# Nanobody variants against a DUF2251 domain-containing protein

The target is a DUF2251 domain-containing protein from the Terrabacteria group, possibly a single domain of it: MSHQEESFVVDSLSPDGKWLCVFEDDGETGYLYFCPMDTAGEMQGIADALWIYNQISPSIFECEKVHIIWSEDSLKAILIVDGEGWGMFDLSRRRKLSAPRIDNSIVSIPLETWNDGIQPQQGEPLNFEVTNE

The starting binder is a 123-residue nanobody: EVQLVESGGGLVQPGGSLRLSCAASGFTRVIYIRGWFRQAPGQEREFVALIRIFSGTTDYSDSARGRFTISRDNAKNTVYLQMNSLKPEDTGVYFCAASTTYGLRLPEDVSYWGQGTQVTVSS

This is the structural model for those sequences.
């Protein structure tokens, strides 16, 4: 119950303007959200969410750089925390992937996963349909 | 153009209830937090309640906690304030507010204000 703590939030609009990816730490839990945008540039709800962590120490506010990167074709987005990939959406493969844990530490999503896409045995299916026509 | 439009204010007896609505349109920037402030005559605007649009988590002022409930309908881009057990001290103009920053507890945090709706609690 964190009634007075500020949220940590970053976002990034896809290059084609169709999608907004948003990371929020609400004072306890970090989630990466995936949101459709209409042609007027308004967010049309939340299509999907990807759990990143329940708590981290040190706090996300202690991180030097937190941002979201998109592929040029607007088909992939990844949350980067101090150079590490912590969560990824892949529209072409229709999957999403949180970084794995080893010994309670978040382990970066590998560069090859970003380059090649999320494989069928990794991560979870998207909670929404993708029509990239 | 950003528009926040409040509705649902009015005159009510002590102990009564009102539900305020705030419909929003025209945002070209990400809105992380929406909420309500209120202002009694001769007073500064004060925080009442907020909701984080993505997680849905909420916060309340001490005077609102337990009596008021903020909620959202993201499909309609609308937030609500259910006000129960109203007291004369709740009288004032209620402003819908939105933030493109990480807070909404101070008037300085507010990026967009509504026009306000009058709530009067009087016997």

Nothing here is measured; all structures and outcomes are computed predictions. Residues are numbered sequentially along each chain, not by an antibody scheme.

The site combines hydrophobic strands with acidic neighbours. In the binder's CDR2 loop, Phe54 rests among target Val22, Tyr33, Cys35, Met43 and Ile46, while Ser55 hydrogen-bonds to target Glu24 and Arg52 to target Ser7. CDR1 meets target Val9, Asp11, Leu20 and Glu42, and CDR3 also reaches Val9.

## 1. T28R

T28R retains about the predicted affinity of the starting design. Neither threonine nor the longer arginine makes a lasting target contact from this CDR1 position, so the added charge apparently goes unused. The start remains the best design so far.

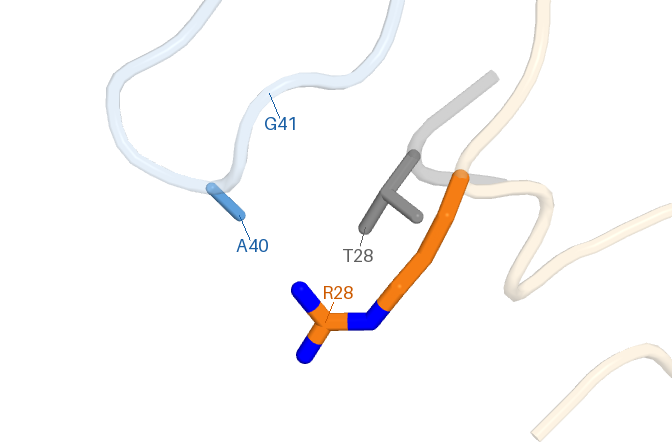
T28R near target Ala40 and Gly41, with the old side chain gray, the new one orange and target residues blue. Dashes in these pictures mark polar contacts in a single prediction; the text follows the consensus of the predictions, so the two can differ.

## 2. F54Y and D59S

Once F54Y and D59S are made, the binder is expected to grip far more loosely than the best design so far. The variant cannot be placed reliably on the target and is dropped. Binder Asp59 has no steady contact to lose, whereas Phe54 occupies the hydrophobic patch around target Val22 and Met43. Burying a tyrosine hydroxyl there could be costly, although neither replacement is tested alone.

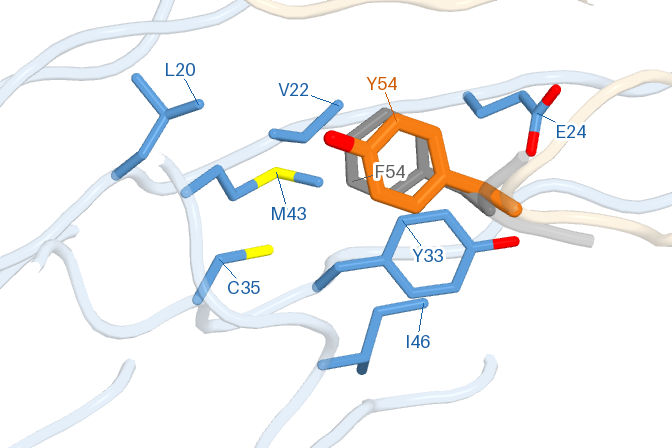
F54Y among target Leu20, Val22, Glu24, Tyr33, Cys35, Met43 and Ile46.

## 3. S55Y

Versus the best design so far, S55Y is predicted to bind far worse. Binder Ser55 lies against target Asp26 and hydrogen-bonds to Glu24 through both backbone and side chain. Tyrosine yields no trustworthy binding arrangement, perhaps because its ring is too bulky and carries the hydroxyl too far out. Serine stays.

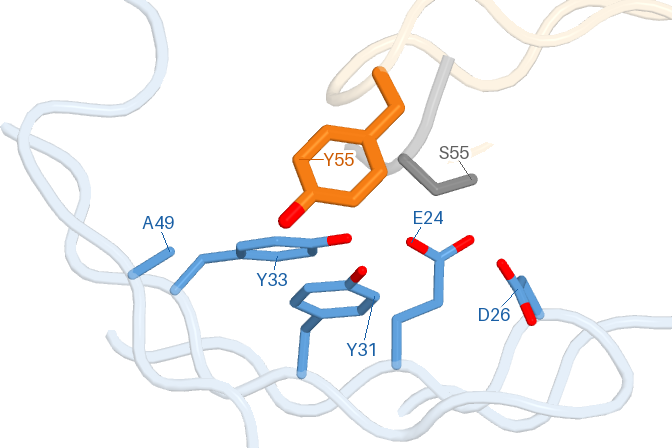
S55Y with target Glu24, Asp26, Tyr31, Tyr33 and Ala49.

## 4. G103R

The modelled interaction is essentially unaffected by G103R. In this variant, the CDR3 arginine finds no steady partner on the target, just like the glycine it replaces. The start is still the best design so far.

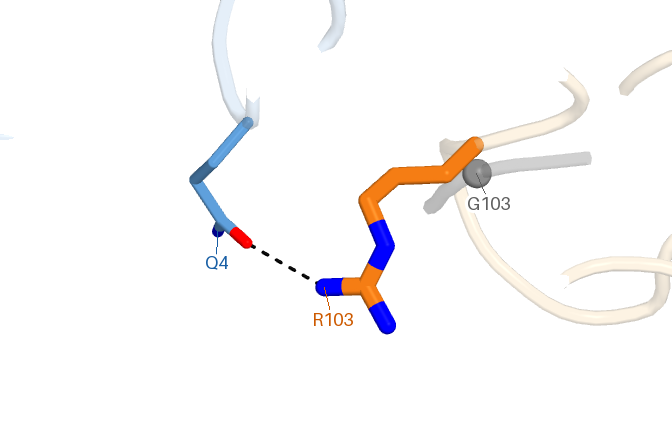
G103R near target Gln4.

## 5. D59L and R105G

With D59L and R105G, predicted affinity stays about level with the best design so far. Binder position 59 lacks a steady contact before and after, and removing Arg105 from CDR3 sacrifices only a glancing touch with target His3. Binder Tyr32 gains contact with target Val22, without evident net benefit. Neither replacement is kept.

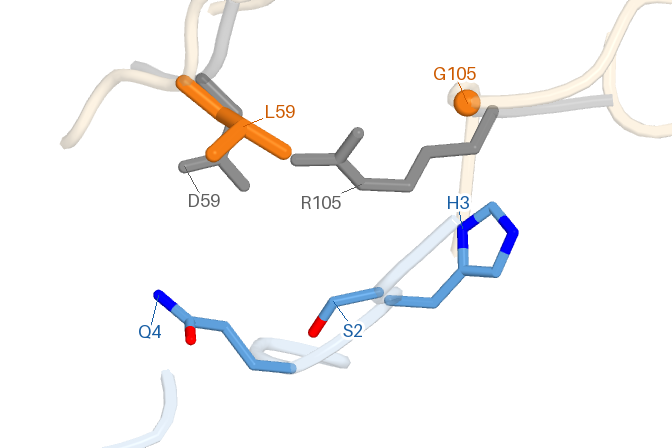
D59L and R105G with target Ser2, His3 and Gln4.

## 6. T57R

Once T57R is made, the binder is expected to hold the target more tightly than the best design so far does. Thr57 in CDR2 only grazes target Asp26. Arginine lies along Asp26 and Glu28, forming a salt bridge with Asp26 and a hydrogen bond to its backbone. Binder Ser55 also gains a hydrogen bond to Asp26. A long, positive side chain plausibly suits this acidic loop, and T57R is carried forward.

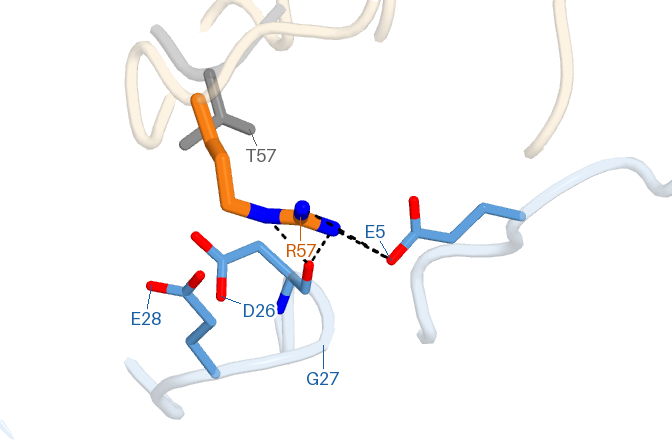
T57R beside target Glu5, Asp26, Gly27 and Glu28.

## 7. V30P

Versus the best design so far, now containing Arg57, V30P is predicted to bind about equally well. Val30 in CDR1 touches target Leu20; proline keeps that contact and also meets Asp11. One compact nonpolar residue seems able to stand in for another. Valine stays.

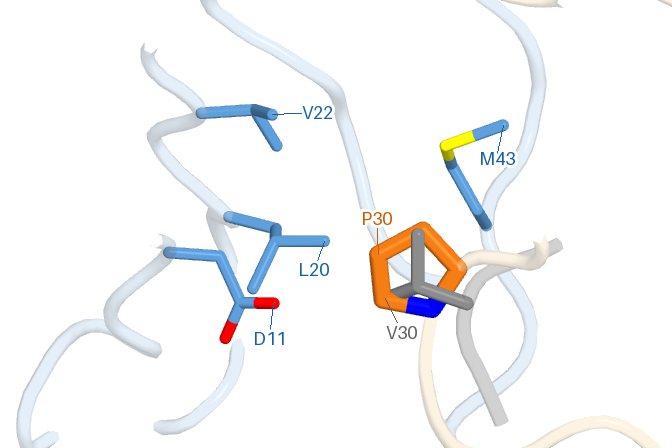
V30P with target Asp11, Leu20, Val22 and Met43.

## 8. F27Y and S55F

The computed interaction suffers greatly with F27Y and S55F, and the variant has no dependable placement. Binder Phe27 only brushes target Gly41 and Glu42, while Ser55 hydrogen-bonds to target Glu24 and Asp26. A phenylalanine side chain cannot make such bonds. Variant 3 makes S55F the likelier cause, though F27Y may contribute. Both are discarded.

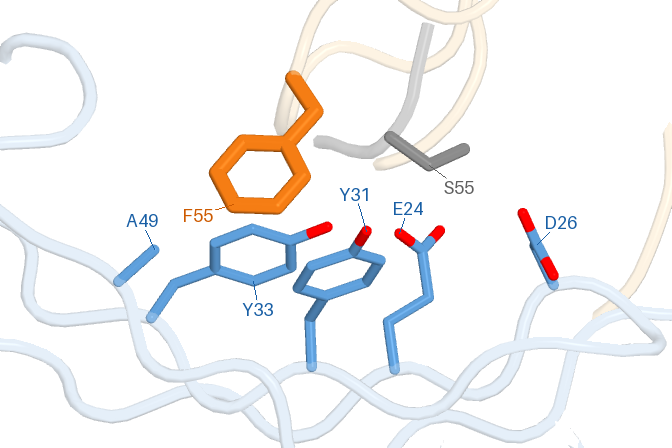
S55F with target Glu24, Asp26, Tyr31, Tyr33 and Ala49.

## 9. S55G

S55G sharply diminishes predicted affinity relative to the best design so far, and no reliable complex emerges. Glycine adds no bulk, so crowding cannot explain every loss at this position. It removes the hydroxyl that bonds to target Glu24 and Asp26 and makes the backbone more flexible. The position appears to need both small size and a well-placed hydroxyl, and serine is retained.

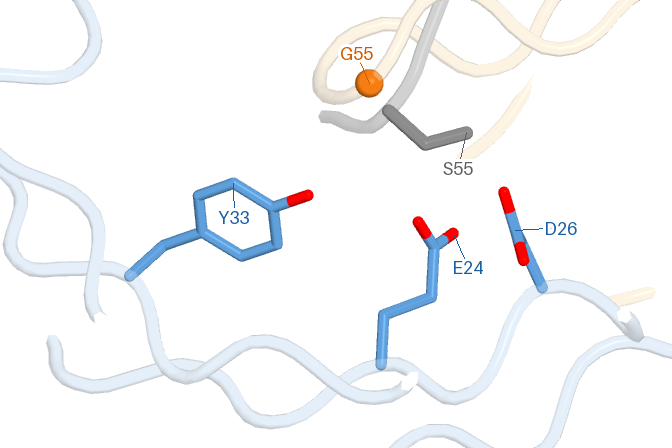
S55G, laid onto the earlier design's pose, with target Glu24, Asp26 and Tyr33.

## 10. T58P and G103R

Once T58P and G103R are made, the predicted grip is tighter than that of the best design so far. Unlike glycine, binder Arg103 now lies against target Glu6 and forms a salt bridge with it. Binder position 58 has no steady target contact as either residue.

G103R is neutral in variant 4, which lacks both Arg57 and Pro58, so context seems to matter. Proline might stiffen CDR2, but the credit cannot be divided. Both replacements are carried forward.

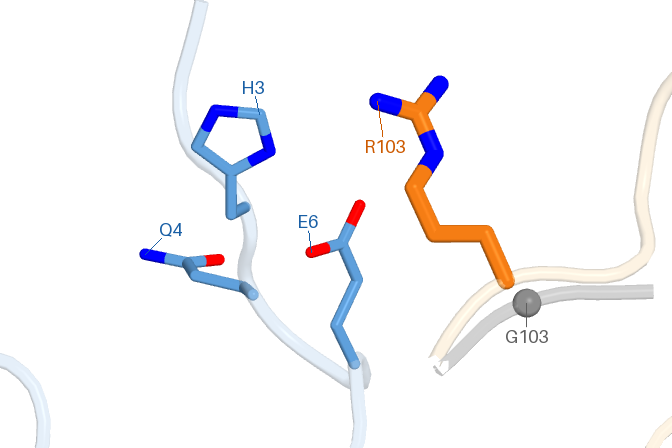
G103R with target His3, Gln4 and Glu6.

## 11. G26R and R52H

Versus the best design so far, the variant with G26R and R52H is predicted to bind far worse. Binder position 26 trades a backbone hydrogen bond to target Glu42 for simple contact. His52 still touches target Asp26 but lacks arginine's hydrogen bonds to Ser7 and the Glu5 backbone.

The losses spread: binder Ser55 gives up both bonds to target Glu24, and Arg57 loses a salt bridge it has by now formed with target Glu28. Either replacement could be responsible, and neither is kept.

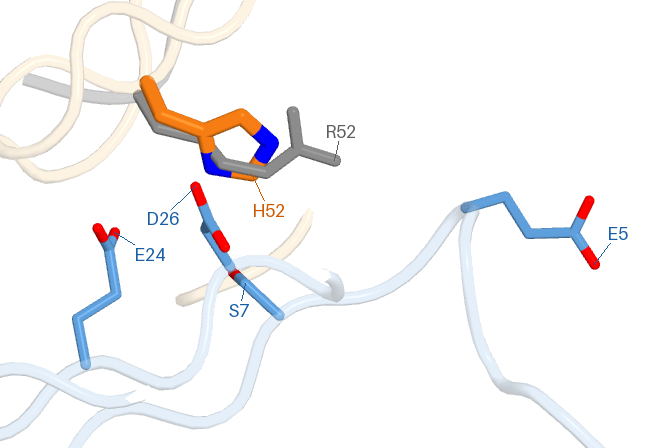
R52H with target Glu5, Ser7, Glu24 and Asp26.

## 12. V30K

The modelled strength of the interaction is little changed by V30K. Lysine exchanges valine's contact with target Leu20 for a salt bridge with Asp11. Binder Arg29 also pairs with Asp11, Thr28 hydrogen-bonds to target Glu42, and binder Asp59 no longer sits close to the like-charged target Glu5. The cost of stripping water from polar groups may offset these gains. Valine stays.

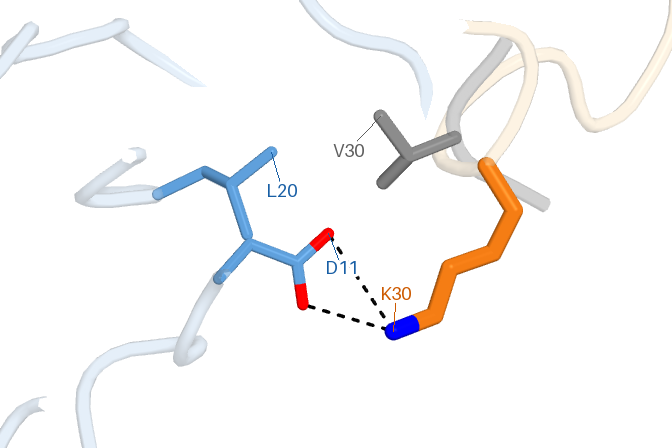
V30K beside target Asp11 and Leu20.

## 13. Y102G

Y102G greatly improves predicted affinity over the best design so far. Tyr102 in CDR3 leans on target Val9, whereas glycine forms a backbone-to-backbone hydrogen bond with target Ser7. Binder Val30 gains contact with target Asp11, and Tyr32 with target Val22, while binder Asp59 is no longer near target Glu5. Removing the ring may let the loop approach more closely and the interface settle. Y102G is carried forward.

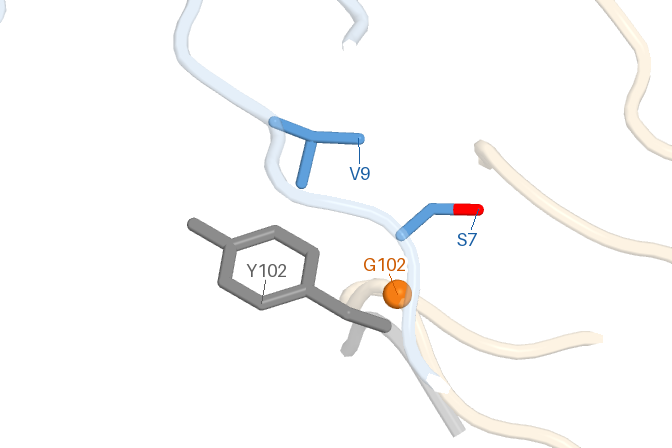
Y102G beside target Ser7 and Val9.

## 14. L106R

Once L106R is made, the binder is expected to grip about as tightly as the best design so far. Neither side chain steadily engages the target from this CDR3 position, suggesting that positive charge without a partner adds little. Leucine stays.

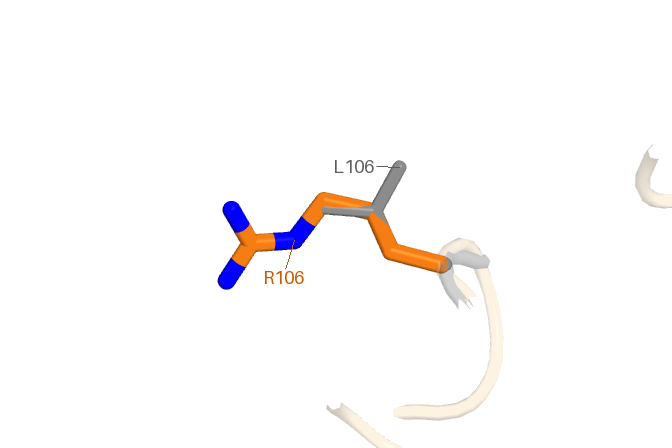
L106R, with no target residue close enough to be drawn.

## 15. V30E

Versus the best design so far, V30E is predicted to bind worse. Glutamate loses valine's contacts with target Asp11 and Leu20. Binder Arg29 takes up contact with Leu20, but Tyr32 loses target Val22. Since proline and lysine are tolerated here on earlier backgrounds, repulsion from Asp11 is a likelier explanation than a strict need for valine. The replacement is dropped.

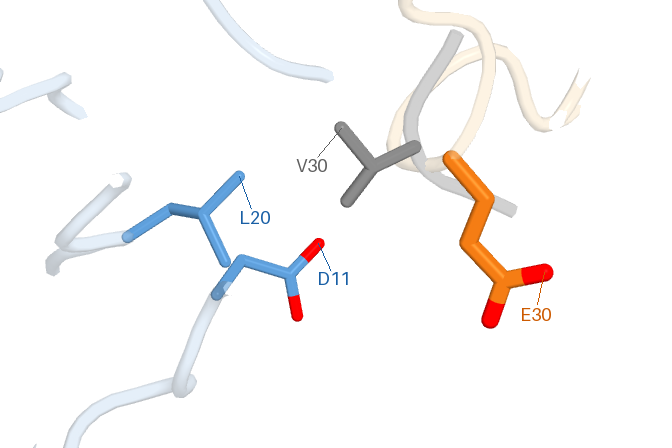
V30E near target Asp11 and Leu20.

## 16. R52Y

The predicted interaction suffers greatly with R52Y. Tyrosine touches target Ser7 and Asp26 but lacks arginine's hydrogen bond to Ser7. Binder Ser55 also loses a hydrogen bond to target Glu24, and Val30 its contact with target Asp11. Together with variant 11, this suggests that arginine's charge and hydrogen bonding help seat CDR2. Arginine stays.

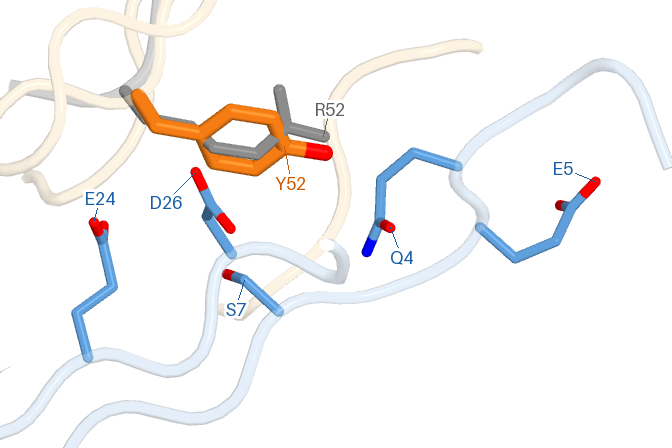
R52Y with target Gln4, Glu5, Ser7, Glu24 and Asp26.

## What this target wants from a binder

The overall best is variant 13, which carries T57R, T58P, Y102G and G103R and is predicted to bind far better than the start, with a confidently modelled interface.

Its sequence is: EVQLVESGGGLVQPGGSLRLSCAASGFTRVIYIRGWFRQAPGQEREFVALIRIFSGRPDYSDSARGRFTISRDNAKNTVYLQMNSLKPEDTGVYFCAASTTGRLRLPEDVSYWGQGTQVTVSS

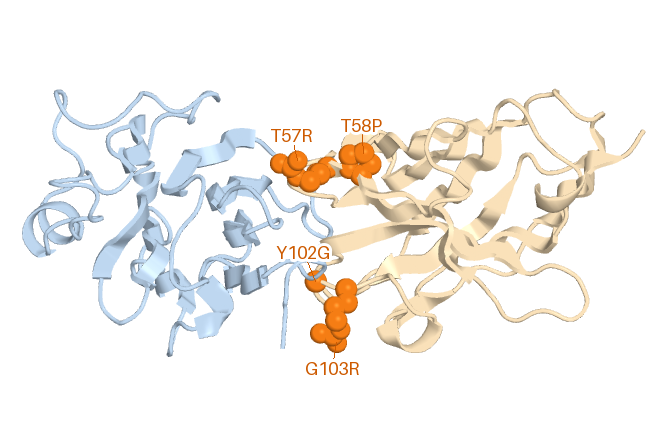
The final complex, with the target pale blue, the binder pale orange and side chains that differ from the start as orange spheres.

The predictions favor an interface centred on the binder's CDR2. It pairs a small hydroxyl-bearing residue, Ser55, with target Glu24 and Asp26, and long positive residues, Arg52 and Arg57, with target Ser7, Asp26 and Glu28. A nonpolar ring, Phe54, covers the hydrophobic patch, though its importance is inferred from contacts and a double replacement.

In CDR3, they favor Gly102, whose backbone meets target Ser7, and Arg103 opposite target Glu6, in a design that also has Pro58. In CDR1, Tyr32 spans target Val9, Asp11 and Val22, while position 30 accepts compact nonpolar or positive side chains.

They argue against aromatic residues or glycine at binder position 55, rings in place of Arg52, negative charge at 30 and probably an added hydroxyl at 54. Although the site is acidic, arginines that find no partner, as at binder positions 28 and 106, bring no predicted gain.